# A helical minibinder against a Bacteroidales bifunctional nuclease family protein

A proline set in a strand, with phenylalanines and leucines nearby, is the landmark of this site. The target is a bifunctional nuclease family protein from Bacteroidales, possibly a single domain of it.

Target sequence: MKKVQIQVIGISENKVVSEFLLLLLGETEGDFKFPILIGKAEANAISMKLHAIQSPRPLIYEVMLNCAAEMGIRLQETFIYKIEKEIFCTKLIWRTPTSSFETEIRISDGVAMAIYAGCPIYAAESIFSELSAQMANNNTKTVEEKSMKELNNSELAQLLQKCLDNEDYERAAKIRDELNYRKN

Starting binder, 68 residues: QLRQFRIRLAAIALNSDDEEEIEDIIEFLFDFAEEDPEGRALLEKFMEIFEQNPTVGRIAKRVERRRQ

Backbone model:
């Protein structure tokens, strides 16, 4: 499995207070970028480290790294290895004096762990292939049609109901046609 | 939900080298945000990220001004 090194290239600020923020990840040696939703606590921790701000009390990421270090274990990398049902499946790769082991983690916490550890973040090349496939572009109509095909049936049904509620019958007809196609 | 659909559109805009495509996507995101409180909150975060990209940020600010 080929790995591509990535980094944090941006994080939304909480200028308009929200429970979530966006984290922009991108290739270290390329131009591909993708945003992910993260929680306020994870965003705060990442932002503090990126701006060299030390919390008065240790954050959970620091505590976990210190605990591992007391046992002679260090974080080698964070690895985002697949997308499954809209989830970026992520694991931490730990190194002991004689071996290595892996633990599953949310992508937001995995990124924070790597930043606090000062270790690289990798994504499987297949992540970029999957995300790039979602980004085919010919024109405005093609973009809308392509996006609809990437929605599951539940998402399409919700979009259809919103379009009907907004009296956007042209868009509603397109969504209904797609749902009918999938039945057959 | 529709949240992931909007995020995928934002990703397309961030990776596009076609300014017309970027503008169309951003117009679309604004259209959805006008009728959905979650969509409006998400759009605010997209704008904060778009501003960090020179090309996408310029286009996003243009669309925002035009819709005010």
């Amino acid at each position: 499995m080929k790995k591509v090194q990535i980094q944090v290239i941006g994080i939304s600020e909480n200028k308009v207070v929200s429970e979530f923020l966006l984290l922009l990840l991108g290739e270290t040696e390329g131009d591909f970028k993708f945003p992910i939703l993260i929680g306020k606590a994870e965003a705060n921790a990442i932002s503090m480290k990126l701006h060299a701000i030390q919390s008065p009390r240790p954050l959970i990421y620091e505590v976990m790294l210190n605990c591992a270090a007391e046992m002679g274990i260090r974080l080698q990398e964070t690895f985002i290895y697949k997308i499954e049902k809209e989830i970026f499946c992520t694991k931490l790769i730990w190194r002991t004096p004689t071996s290595s082991f892996e633990t599953e983690i949310r992508i937001s916490d995995g990124v924070a762990m790597a930043i606090y550890a000062g270790c690289p973040i990798y994504a499987a090349e297949s992540i970029f292939s999957e995300l790039s496939a979602q980004m085919a572009n010919n024109n405005t109509k093609t973009v809308e049609e392509k996006s609809m095909k990437e929605l599951n049936n539940s998402e399409l049904a919700q979009l259809l109901q919103k379009c009907l509620d907004n009296e956007d019958y042209e868009r509603a007809a397109k969504i209904r046609d797609e749902l009918n196609y999938r039945k057959n | 939900q529709l949240r992931q659909f909007r995020i995928r559109l934002a990703a397309i805009a961030l990776n596009s080298d076609d300014e017309e495509e970027i503008e169309d996507i951003i117009e679309f995101l604004f259209d959805f945000a006008e009728e959905d409180p979650e969509g409006r909150a998400l759009l605010e975060k997209f704008m904060e990220i778009f501003e960090q990209n020179p090309t996408v940020g310029r286009i996003a600010k243009r669309v925002e001004r035009r819709r005010q």

Binder helix 1 lies across that proline, target Pro35, and reaches the target's helices. Helix 2 touches target Thr140, while helix 3 covers the strands carrying target Leu22 and Leu24. Every structure and binding effect here is a computational prediction, with nothing measured.

## Helix 3 and the target strands

Round 1 applies R6Q/K45H/Q52Y to the starting binder. Arg6 has no consistent partner. Lys45 lies against target Ser12, Phe20 and Leu22 and hydrogen-bonds to nearby backbone, while Gln52 bonds to the backbone of target Ile11.

Predicted binding is much stronger, and this becomes the current lead. His45 keeps the packing, adds target Leu21, and hydrogen-bonds to target Ser12, Ser18 and the Phe20 backbone. Tyr52 covers target Ile9, Gly10 and Leu24, while Gln6 stays unengaged. The rings plausibly suit this mix of hydrophobic and polar surface, though no substitution is tested alone.

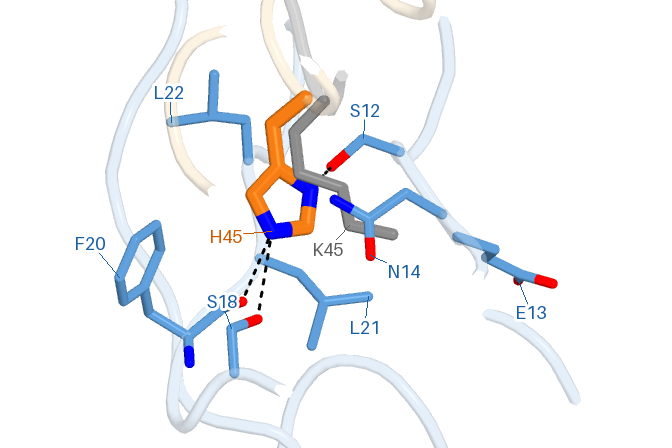
K45H near target Ser12, Ser18 and Phe20, with the old side chain gray, the new one orange and target residues blue. Each close-up shows one of several predicted models, with close polar atoms joined by dashes; the text goes by what most predictions agree on, which may be fewer bonds.

## The polar rim and the binder's N-terminus

Round 2 tries D31E/E35D. Binder Asp31 forms a salt bridge with target Arg171 but sits near target Asp168, and binder Glu35 rests against another acid, target Asp165.

Predicted binding is essentially unchanged, so the lead stays. Glu31 loses the salt bridge and remains beside target Asp168, while Asp35 falls out of contact. Relief of one repulsion may offset the lost attraction.

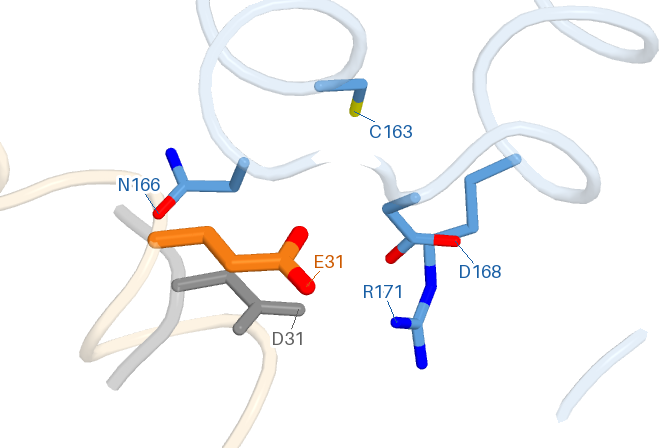
D31E beside target Asn166, Asp168 and Arg171.

Round 3 brings Q1S/Q4W. In the lead, Gln1 contacts target Glu155, and Gln4 only grazes target Leu37 and Glu86.

Predicted affinity increases, and both substitutions carry forward. Ser1 hydrogen-bonds to target Glu86, and Trp4 settles against target Ile83, Glu86, Phe88 and Leu131. The indole probably fills a largely hydrophobic patch that glutamine leaves open, although the serine's bonds may also contribute.

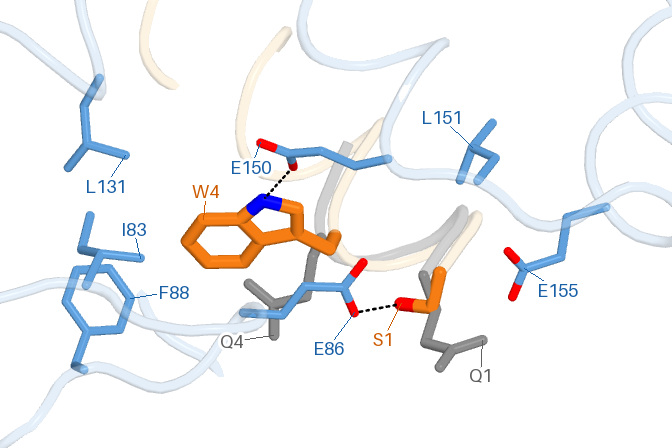
Q1S/Q4W with target Ile83, Glu86, Phe88 and Leu131.

In round 4, E21S/E35L replaces Glu21, which hydrogen-bonds to target Thr140, and Glu35, now just brushing target Lys162.

Predicted affinity holds about level, and neither is kept. Leu35 reaches target Gln158 and Leu159, but Ser21 gives up the hydrogen bond, so gain and loss may cancel.

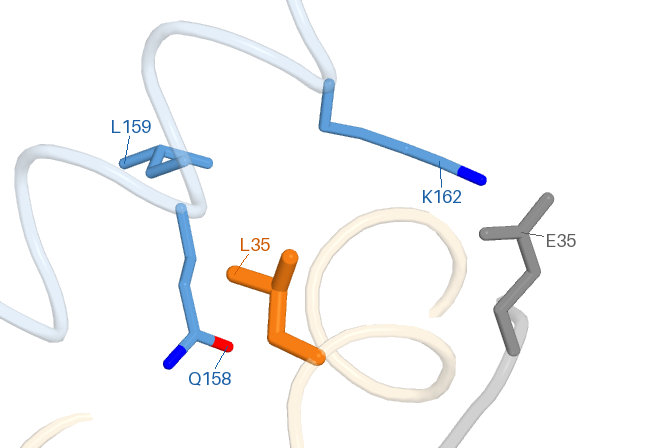
E35L near target Gln158, Leu159 and Lys162, with the old binder overlaid on the new pose.

## Around target Pro35 and Leu22

Round 5 tests A11V/F32L. Binder Ala11 scarcely reaches target Phe34, Pro35 and their neighbors. The binder's Phe32 lies against target Leu159 and Lys162.

Predicted binding is improved, making this the current lead. Val11 contacts the target's Phe32 and Phe34, while binder Leu32 retains its predecessor's partners. Closer packing against the two target rings is the likeliest explanation, but a contribution from the leucine cannot be excluded.

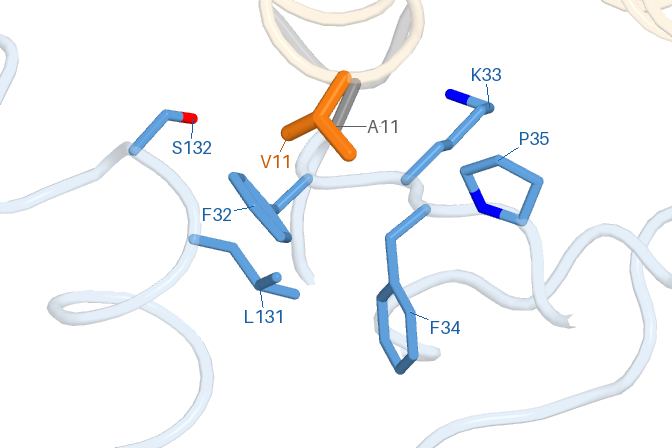
A11V beside target Phe32, Phe34 and Pro35.

Round 6 makes F46I/I49V. Both original binder residues touch target Leu22, and Ile49 also meets target Leu24 and Pro35.

There is little change in predicted binding, and the lead stands. Ile46 still meets target Leu22, and Val49 loses only target Pro35. Somewhat smaller hydrophobic side chains apparently cover these leucines well enough.

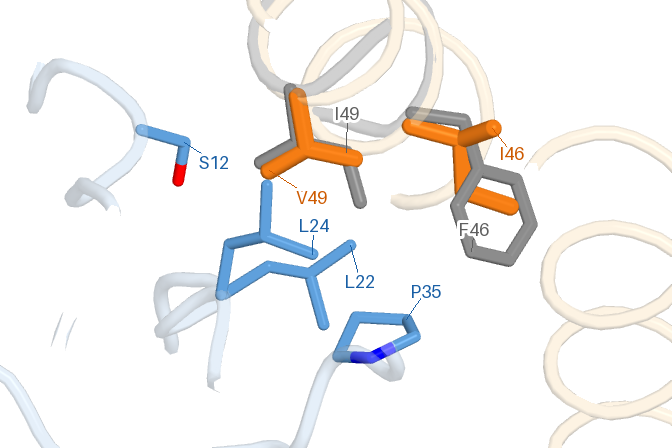
F46I/I49V with target Leu22, Leu24 and Pro35.

Round 7 is D24S/F46Y. Binder Asp24 pairs with target Arg171 while lying near target Glu144, and Phe46 rests on target Leu22.

Predicted affinity is about the same, so the pair is dropped. Ser24 sheds both an attraction and a repulsion, perhaps an even trade. Tyr46 contacts the same leucine, with no evident use for its hydroxyl.

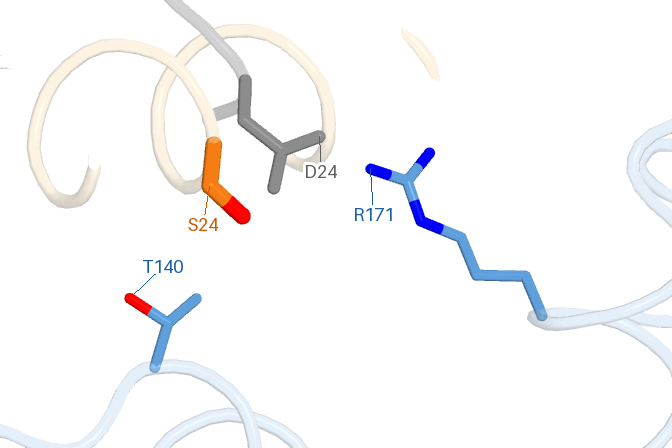
D24S near target Thr140 and Arg171.

In round 8, V11I/L14F alters Val11, which meets target Phe32 and Phe34, and Leu14, which sits on target Pro35.

This leaves predicted binding roughly unchanged and the lead in place. Ile11 keeps both rings and adds target Pro35 and Leu131, while Phe14 moves to target Leu24 and Lys33. The extra bulk seems to redistribute packing without improving it.

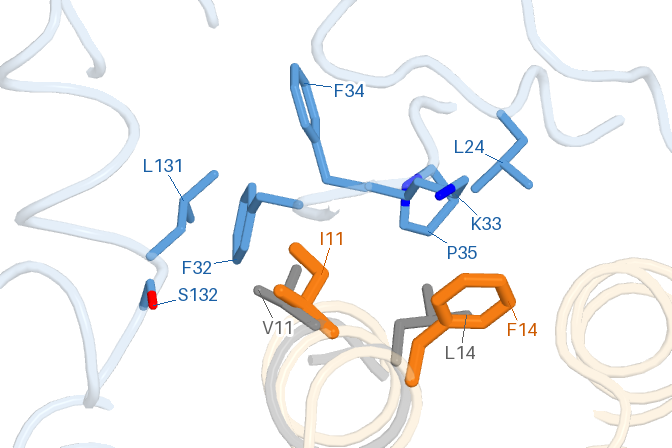
V11I/L14F among target Leu24, Phe32, Phe34 and Pro35.

Round 9 combines F46I/E48D/Y52F. Binder Phe46 touches target Leu22, Glu48 hydrogen-bonds to the backbone of target Glu13, and Tyr52 covers target Ile9, Gly10 and Leu24.

Predicted affinity hardly moves, and nothing is adopted. All three replacements keep those contacts, although Asp48 brings its charge close to target Glu13. The behavior of Phe52 suggests that the ring matters more than the hydroxyl.

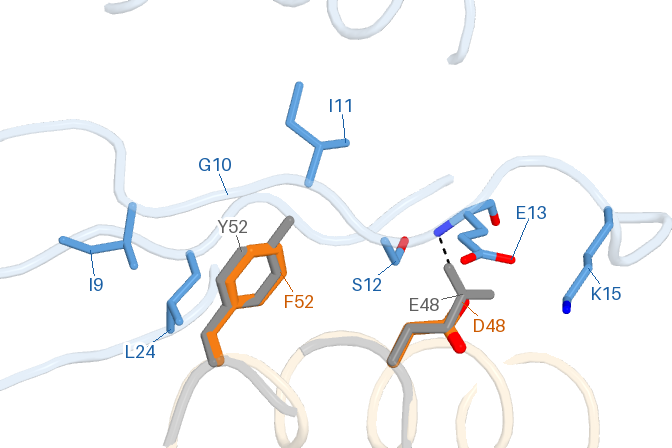
E48D/Y52F with target Ile9, Gly10, Glu13 and Leu24.

Round 10 introduces V11Y/D31L/E48N. Val11 starts against target Phe32 and Phe34, Asp31 beside target Asn166 and Asp168, and Glu48 on target Ser12 and Glu13.

Predicted binding is weaker, so the lead is retained. Tyr11 gains target Pro35 and Leu131 but loses target Phe32, and binder Arg8 loses its contacts with target Glu130 and Leu131. Leu31 meets target Lys162, Cys163 and Asn166, while Asn48 preserves the old contacts. Tyrosine may be too large and displace the arginine, though the other substitutions could share responsibility.

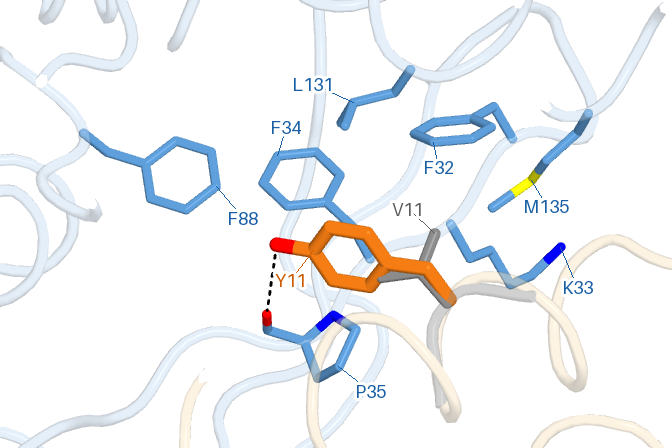
V11Y among target Phe32, Phe34, Pro35 and Leu131.

## Helices 1 and 3 across the site

Round 11 pairs two substitutions, I12K/I49H. Binder Ile12 lies along target Thr140, Val143 and Glu144, and Ile49 on target Leu22, Leu24 and Pro35.

Predicted affinity decreases, and both are discarded. Lys12 bonds to the backbone of target Gln134 and touches target Met135 and Val143. His49 bonds to the backbone of target Leu22 but leaves the proline. Placing polar groups against hydrophobic surface probably costs more than the new hydrogen bonds repay, at either position or both.

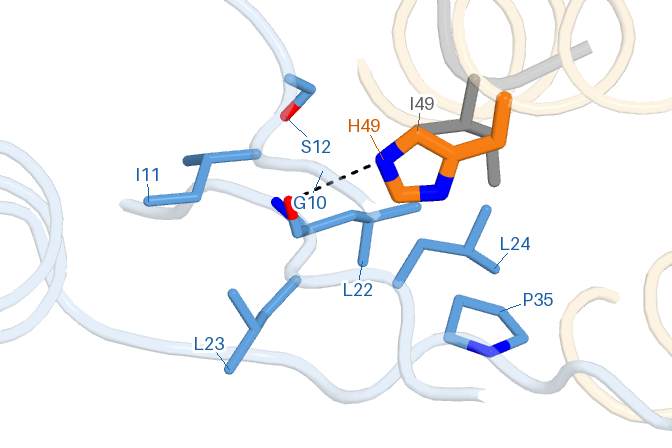
I49H beside target Leu22, Leu23, Leu24 and Pro35.

With I12A/E48D, round 12 shortens Ile12, on target Thr140, Val143 and Glu144, and Glu48, on target Ser12 and Glu13.

Predicted binding is comparable, and the lead stays. Ala12 still reaches target Thr140 and Val143, and Asp48 keeps the backbone hydrogen bond. Bulk at binder position 12 appears dispensable, so losing isoleucine's packing there is unlikely to explain the previous round by itself.

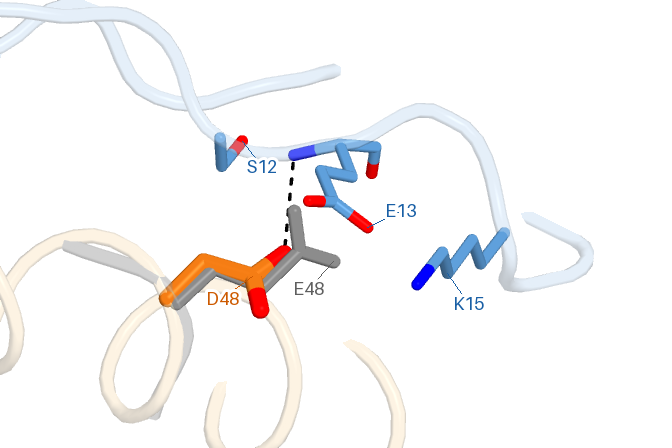
E48D near target Ser12, Glu13 and Lys15.

Round 13 applies R3E/R8D/L42R. Binder Arg3 leans on target Leu37, and Leu42 on target Phe20 and Leu22. Arg8 hydrogen-bonds to the backbone of target Glu130 and Leu131 and forms a salt bridge with target Glu150.

Predicted binding is sharply reduced, and the set is rejected. Glu3 and Asp8 make only glancing contact, and Arg42 has no lasting partner. Aspartate is short, oppositely charged and unable to donate arginine's hydrogen bonds, making R8D a strong suspect. Lost packing at the other two positions could also matter.

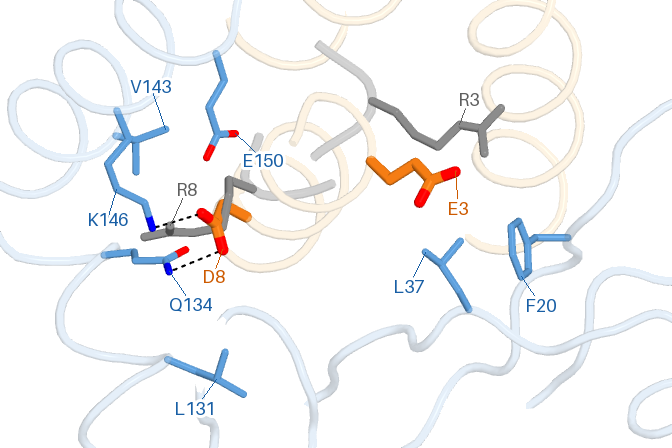
R3E/R8D with target Phe20, Leu37, Leu131 and Glu150.

Round 14 tries R3Q/E44Y, changing Arg3 on target Leu37 and Glu44 on target Val16.

No real shift in predicted affinity follows, so the lead remains. Gln3 keeps the leucine contact, and Tyr44 touches target Lys15 as well as Val16. Binder position 3 apparently needs no positive charge, although a negative one could still be harmful.

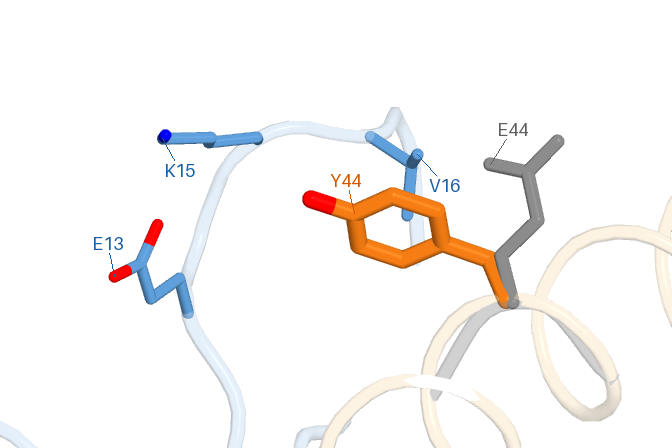
E44Y beside target Glu13, Lys15 and Val16.

Round 15 makes L2K/A10M/V11M. Binder Leu2 contacts target Leu151, Glu155 and Gln158, Ala10 skims target Pro35, and Val11 meets target Phe32 and Phe34.

Predicted binding is weaker, and none is kept. Lys2 disengages, Met10 contacts target Pro35, and Met11 extends to target Leu131 and Met135 while losing target Phe32. The binder shifts, separating Ser1 from target Glu86 and Trp4 from target Ile83. Either the lost leucine or crowding by the methionines could be responsible.

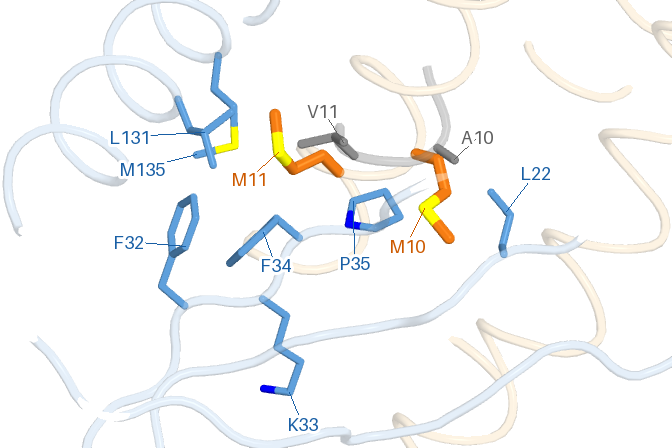
A10M/V11M among target Phe32, Phe34, Pro35 and Met135.

## The whole interface

The best design comes from round 5 and carries Q1S/Q4W/R6Q/A11V/F32L/K45H/Q52Y. Its predicted binding is much stronger than the starting binder's, and its interface is modelled with confidence.

Final sequence: SLRWFQIRLAVIALNSDDEEEIEDIIEFLFDLAEEDPEGRALLEHFMEIFEYNPTVGRIAKRVERRRQ

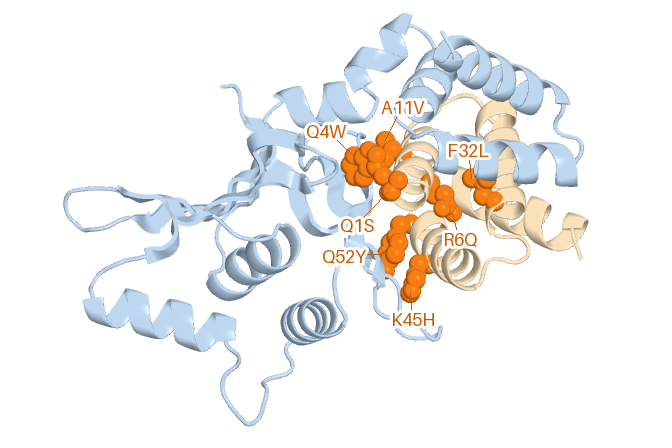
The final complex, with the target pale blue, the binder pale orange and side chains that differ from the start as orange spheres.

Because substitutions always come in groups, single-position preferences are inferences. Along binder helix 1, the predictions favor a large aromatic at 4 against target Ile83 and Phe88, with a small hydrogen-bonding residue at 1. They also favor keeping Leu2 and Arg8, the latter linking target backbone to target Glu150. Position 11 suits valine or isoleucine, which contact both target Phe32 and Phe34.

On helix 3, they favor histidine at 45, an aromatic ring at 52, and hydrophobic residues at 42, 46 and 49 around target Leu22. On helix 2, leucine serves at 32. Binder positions 21, 24, 35, 44 and 48 look more permissive.

The predictions argue against long or bulky side chains at 11, acids at 3 and 8, and charged or polar replacements for the hydrophobic residues at 2, 12, 42 and 49.